Client: The target is a DUF2173 domain-containing protein. Where does my 69-residue minibinder sit on it?

Target: MAYQDIPGLIGVYKISGNTVSKIYGEDLKMDPNKLVSILMENMRIGEEEYKKLGYGPFLGFAMILDNVGIAYLNETIIVVDAVKTDWSKVLEELRKGVVTA

Starting binder: MKKKYKVKFLLISEKGDIIEVTFEDGKITISFKDADAEAQKKISKLSRKKIEQLIKNSIELQLELIGED

The two are predicted to dock like this:
Amino acid sequence: MAYQDIPGLIGVYKISGNTVSKIYGEDLKMDPNKLVSILMENMRIGEEEYKKLGYGPFLGFAMILDNVGIAYLNETIIVVDAVKTDWSKVLEELRKGVVTA
Amino acid sequence: MKKKYKVKFLLISEKGDIIEVTFEDGKITISFKDADAEAQKKISKLSRKKIEQLIKNSIELQLELIGED
Repeated sequence: MAYQDIPGLIGVYKISGNTVSKIYGEDLKMDPNKLVSILMENMRIGEEEYKKLGYGPFLGFAMILDNVGIAYLNETIIVVDAVKTDWSKVLEELRKGVVTA
Repeated sequence: MKKKYKVKFLLISEKGDIIEVTFEDGKITISFKDADAEAQKKISKLSRKKIEQLIKNSIELQLELIGED
């Protein structure tokens, strides 16, 4: 499991419908329904705005507030200490879920 | 406001293109990682209102995760 190679990793979670499951790390410390709601709204807006730019498909986003980083892609959420982490590794792990033939 | 948030919001694409949106002290800055003149023209197509909503949602989510209301 390559998640353990991410410095500053706090937790990895998976969205399935309205359910959030912990894949790795610490337990989620907020209402999972609220988490999903916020992430889906941001996915919708991000896709809408990213499409205007004419680049390839929008896959996800990352948010950084002070020392907390959240990345979401492929229904997978990675929460990290944003100061300690390596964002290249975070994005690499998230993109591994995107398999194109 | 007493707390100033420095928020970065990265939009991720399959090709690895990244749009960075920074909110600090009420100011929103939008840039492309490898922006050129064509990319800068495309920024004007973005809805500022929609971008502000992304930032608000990001702040709300992260405050919930760290336990601040």

Consultant: Its first strand pairs with a target strand around Leu59 to Ile64, while its second helix covers a largely hydrophobic surface including target Met30, Ile38, Met63 and Ile70. All structures and binding effects here are computed, not measured.

Client: Does Leu10Val/Leu11Tyr improve binding in the first round?

Consultant: No, it's predicted to be roughly neutral. On the binder's first strand, Val10 keeps the backbone hydrogen bond to target Ala62 but loses the packing, while Tyr11 adds contact with target Gly46.

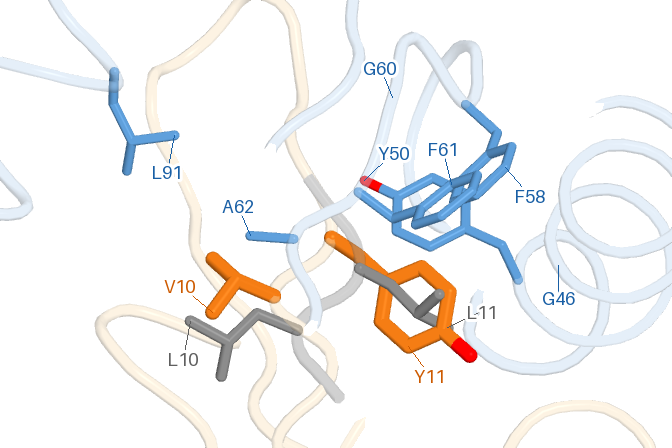
Leu10Val/Leu11Tyr near Gly46, Tyr50 and Ala62, with old side chains gray, new ones orange and target residues blue. Each close-up shows one of several predicted models, with close polar atoms joined by dashes; the text follows the consensus of the predictions, so the two can differ.

Client: Would Leu10Phe/Ser13Ala hurt the binder's grip?

Consultant: No, predicted binding holds steady. Binder Phe10 reaches target Ile64, while Ala13 gives up serine's hydrogen bond to target Tyr50 and makes a backbone one to target Arg95.

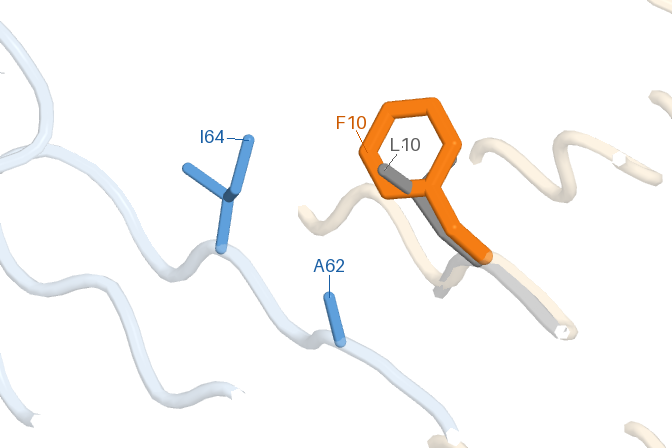
Leu10Phe beside target Ala62 and Ile64.

Client: Rank Phe9Val/Gln62Leu against the starting design: which binds more strongly?

Consultant: The variant is predicted stronger and becomes the current lead. In the binder's second helix, Leu62 trades glutamine's hydrogen bonds for packing against target Met63, Ile64, Leu65 and Val68, plausibly suiting that greasy patch. Binder Val9 keeps only target Met63, losing Asn42 and Phe61. Neither substitution can be credited alone.

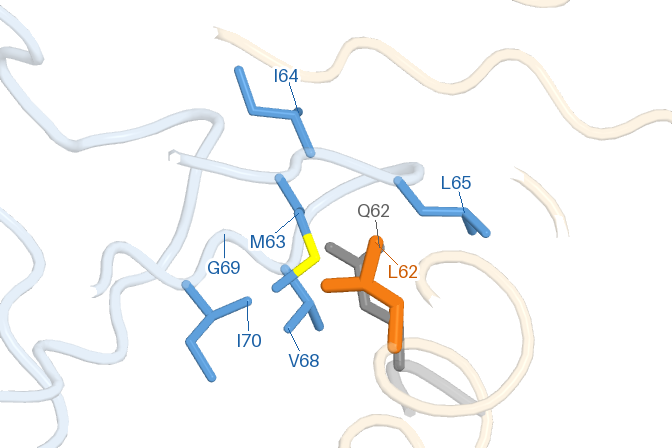
Gln62Leu beside target Met63, Leu65 and Val68.

Client: Does Glu14Asn/Leu62Tyr enhance binding?

Consultant: No, modelled binding is unaltered. Binder Asn14 loses the loop's backbone bond to target Pro57, while Tyr62 hydrogen-bonds to target Asp66, perhaps compensating.

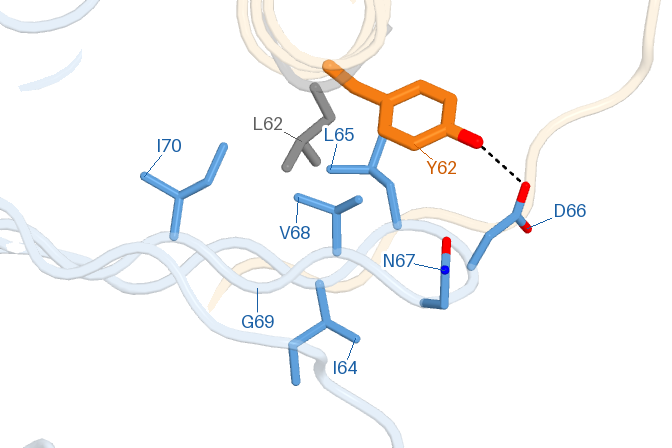
Leu62Tyr beside target Leu65, Asp66 and Val68.

Client: Is Leu46Val/Glu60Leu a gain or a loss?

Consultant: A wash, by prediction. In a binder loop, Val46 keeps target Leu53 but loses Glu49. Binder Leu60 cannot form the salt bridge to target Lys34, suggesting that bridge is dispensable.

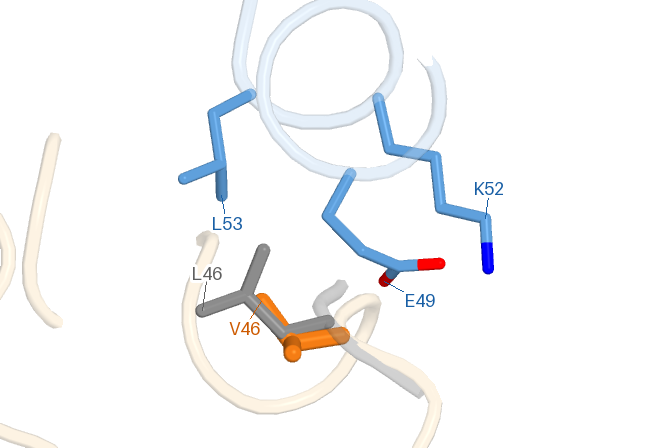
Leu46Val beside target Glu49 and Leu53.

Client: Does Ile43Val/Lys50Asp improve binding?

Consultant: No, the computed effect is roughly neutral. Binder position 43 hardly meets the target either way. Asp50 forfeits a salt bridge to target Glu48 and sits near the like-charged Glu49, so the contacts don't explain this tolerance.

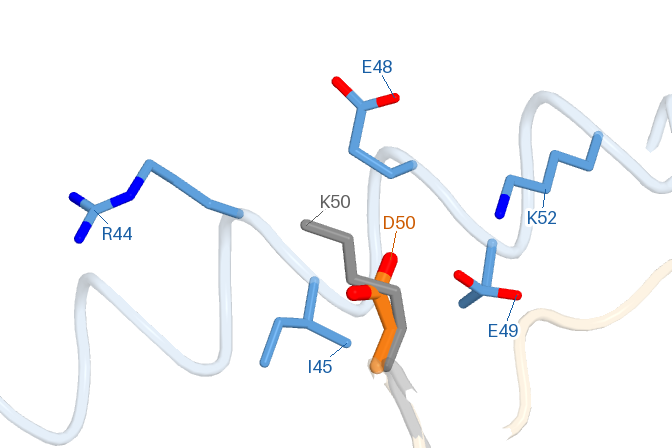
Lys50Asp near target Arg44, Glu48 and Glu49.

Client: Would Lys8Arg/Leu62Val weaken the grip?

Consultant: No, it's expected to hold. Binder Arg8 loses packing on target Ile64 but keeps their backbone bond. Val62, still hydrophobic, exchanges target Ile64 for Ile70.

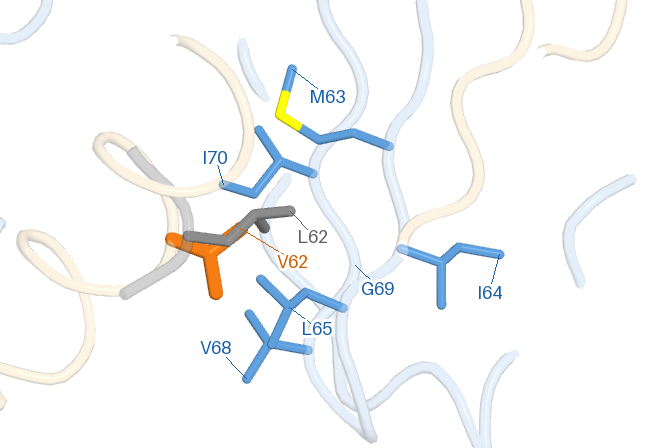
Leu62Val beside target Met63, Val68 and Ile70.

Client: Which binds more strongly, Leu65Glu/Ile66Asn or the current lead?

Consultant: Neither; the predictions look equivalent. At the binder helix's end, Glu65 keeps target Met30 and Val68 but loses Ile70 and Val79, and Asn66 only grazes the surface. Binder Leu62 picks up target Ile70, possibly cushioning the loss.

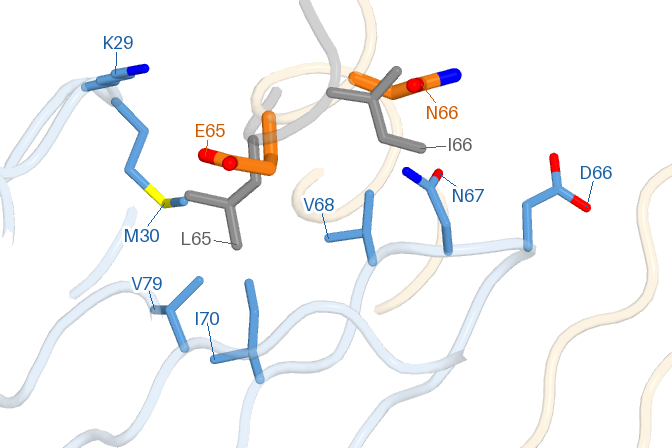
Leu65Glu/Ile66Asn near target Met30, Val68 and Val79.

Client: Does Asp17Trp/Lys50Tyr enhance binding?

Consultant: No, predicted binding is unchanged. Binder Trp17 loses a backbone bond to target Tyr50 and finds no lasting partner. The binder's new tyrosine rests on target Glu49 without the Glu48 salt bridge, which again seems optional.

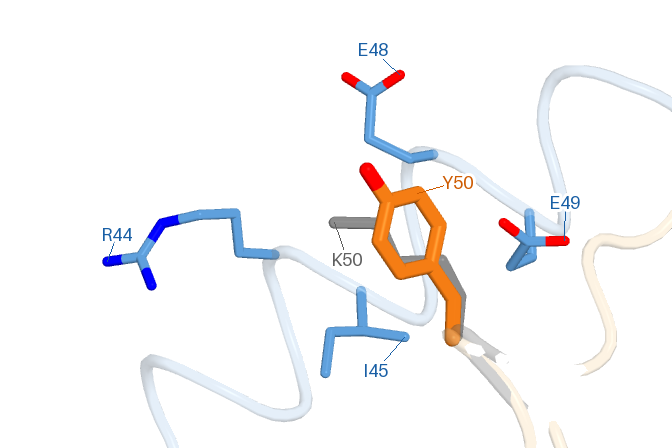
Lys50Tyr near target Glu48 and Glu49.

Client: In your view, is Tyr5Gln/Leu54Lys a gain or a loss?

Consultant: A predicted loss. Binder Gln5 gives up tyrosine's packing on target Leu65. Lys54 gains a salt bridge to target Glu41 but brings charge beside the hydrophobic target Ile45. Either move toward polarity could be responsible.

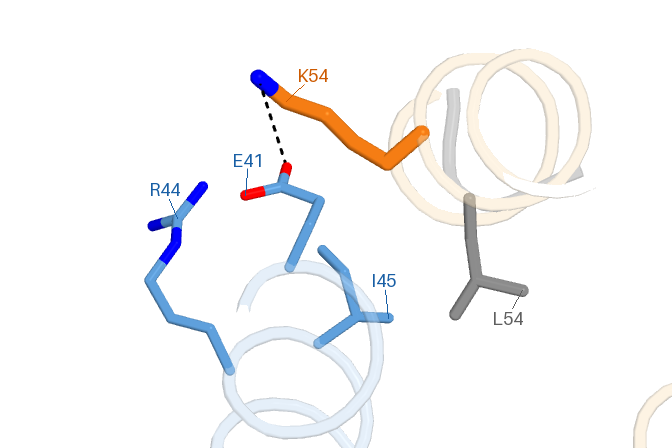
Leu54Lys near target Glu41 and Ile45, with the old binder laid onto the new pose.

Client: Does Ile12Phe/Ser13Ala improve binding?

Consultant: Yes, by prediction, and it becomes the current lead. Binder Phe12 keeps the backbone bonds to target Leu59 and Gly60, and trades target Leu73 for Ala62 and Leu91. Ala13 loses its bond to target Arg95 but touches Gly56, and the following binder loop gains hydrogen bonds to target Gly56 and Tyr55. The ring may fill this surface better, though its effect isn't isolated.

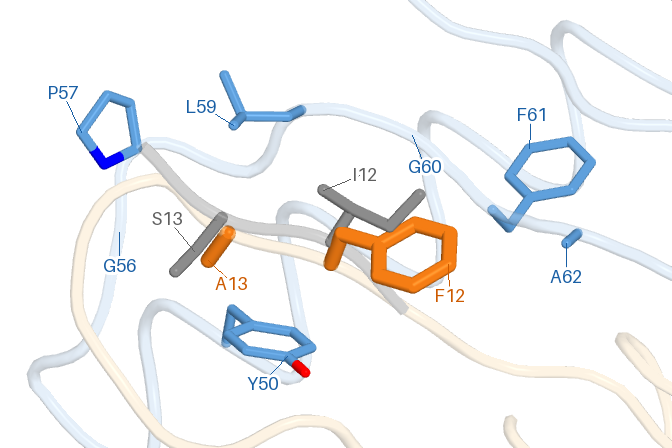
Ile12Phe/Ser13Ala beside target Tyr50, Gly56 and Phe61.

Client: Would Gly16Ala/Glu60Pro hurt the grip?

Consultant: Yes, it's expected to weaken binding. Binder Pro60 loses target Ile38 and the Lys34 salt bridge, while Ala16 loses a faint touch on target Tyr55. Leucine at 60 dropped that bridge harmlessly, so I suspect proline disturbs the helix, or the loop needs glycine's flexibility.

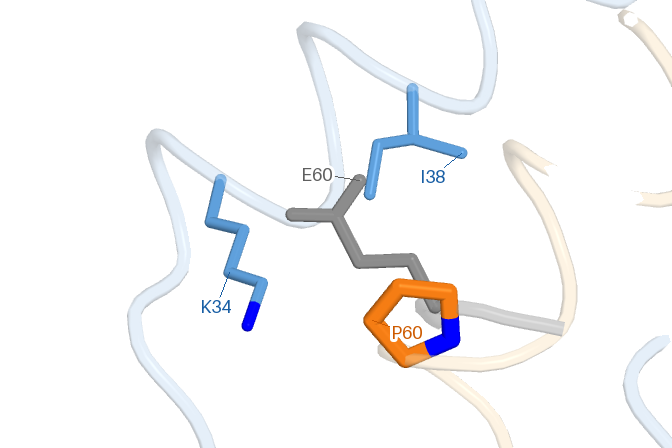
Glu60Pro near target Lys34 and Ile38.

Client: How does Val7Ala/Lys15Asp rank against the current lead?

Consultant: They look equivalent in the model. The smaller binder Ala7 merely brushes target Leu65, where valine packed, and Asp15 still hydrogen-bonds to the backbone of target Gly56.

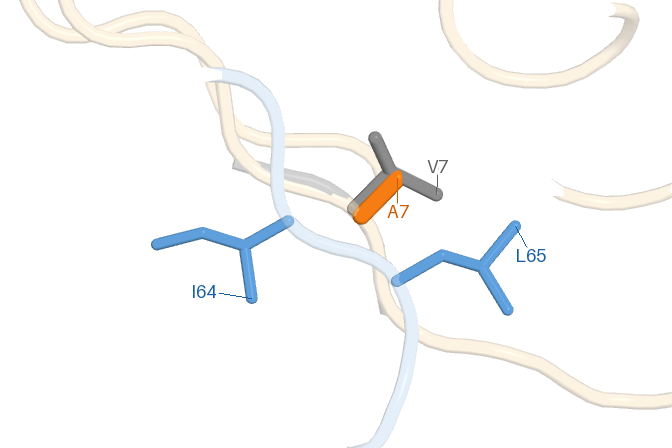
Val7Ala beside target Ile64 and Leu65.

Client: Does Lys15Asp/Glu60Asp enhance binding?

Consultant: No, computed binding is unaltered. Binder Asp15 again holds target Gly56, while the shorter Asp60 lets go of target Lys34 and Ile38. That supports a backbone explanation for the proline round.

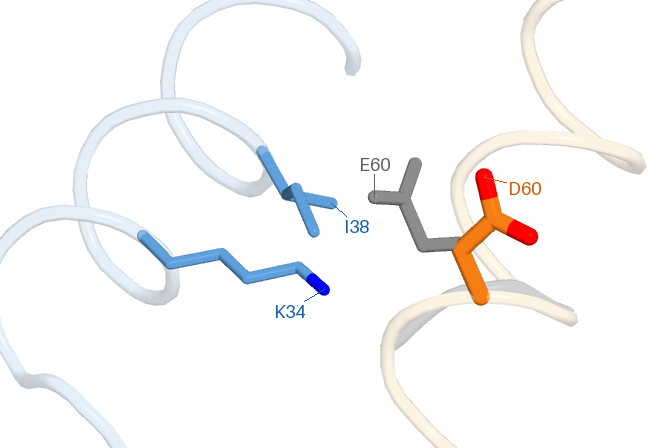
Glu60Asp near target Lys34 and Ile38.

Client: Is Ile19Leu/Leu65Tyr a gain or a loss?

Consultant: A predicted gain, making it the current lead. On the binder's second strand, Leu19 meets target Tyr50 as isoleucine did. Binder Tyr65 keeps target Met30 and Ile70 and adds Val68 and Val79. Broader hydrophobic coverage is a plausible cause, but both substitutions arrive together.

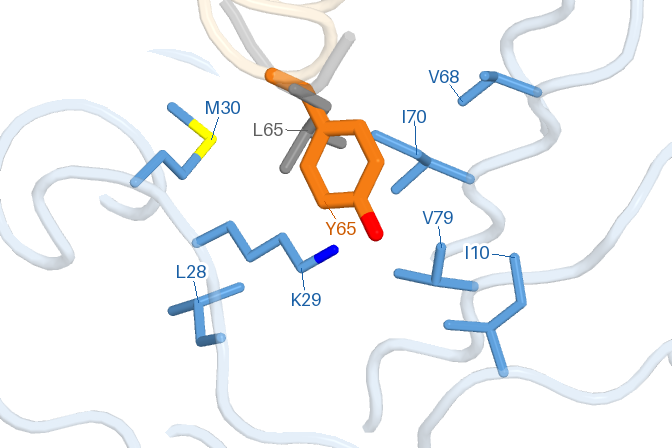
Leu65Tyr beside target Met30, Val68, Ile70 and Val79.

Client: Does Lys8Trp/Asp17Arg improve binding?

Consultant: No, it makes predicted binding worse. Binder Trp8 adds packing on target Ile64, but Arg17 loses aspartate's hydrogen bond to target Tyr55, and neighboring binder residues lose contacts with target Gly56 and Leu59. An unsettled loop may outweigh the added packing.

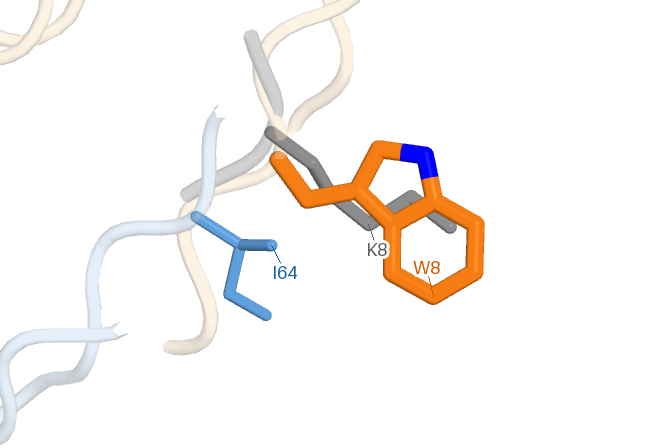
Lys8Trp beside target Ile64.

Client: Would Lys6Leu/Glu14Asp hurt the grip?

Consultant: Yes, modelled binding weakens. Binder position 6 only skims the target either way. Asp14 keeps its backbone bond to target Pro57 but no longer packs against it, and binder Lys42 loses its hydrogen bond to target Tyr55. These small changes don't clearly explain the result.

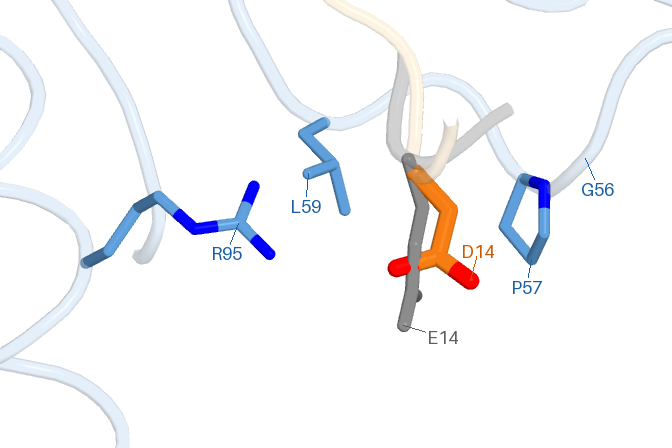
Glu14Asp near target Pro57 and Leu59.

Client: Which design is best overall?

Consultant: The one carrying Phe9Val/Ile12Phe/Ser13Ala/Ile19Leu/Gln62Leu/Leu65Tyr. It is predicted to bind far better than the start, with a confidently modelled interface.

Its sequence: MKKKYKVKVLLFAEKGDILEVTFEDGKITISFKDADAEAQKKISKLSRKKIEQLIKNSIELLLEYIGED

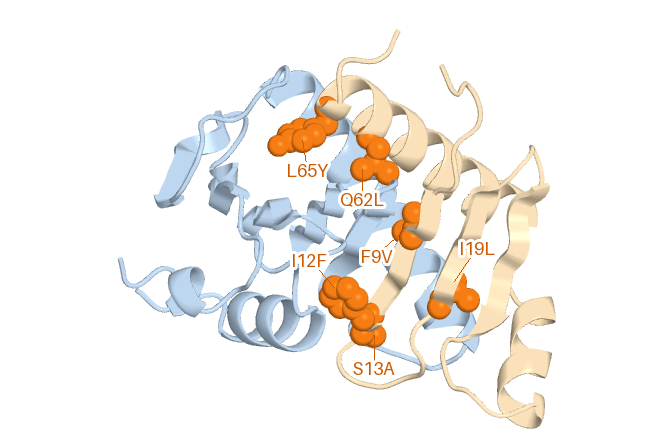
The final complex, target pale blue and binder pale orange, with side chains that differ from the start as orange spheres.

Client: What does this target want from a binder?

Consultant: The predictions favor a paired strand flanked by hydrophobic packing. Binder positions 8, 10, 12, 14 and 15 supply backbone hydrogen bonds, with an aromatic at 12 reaching target Leu91 and a small residue at 13. Binder Leu11 and Leu19 meet target Tyr50, and binder Asp17 hydrogen-bonds to target Tyr55.

On the binder's second helix, they favor leucines at 54, 61 and 62 and tyrosine at 65, covering target Ile45, Met63, Ile70 and Met30. Position 62 also tolerates valine or tyrosine, and the salt bridges from 50 and 60 appear optional.

The warnings all come from paired substitutions, so they are tentative: avoid proline in that helix, replacing binder Tyr5 and Leu54 with more polar residues, and disturbing the binder loop with aspartate at 14, alanine at 16 or arginine at 17.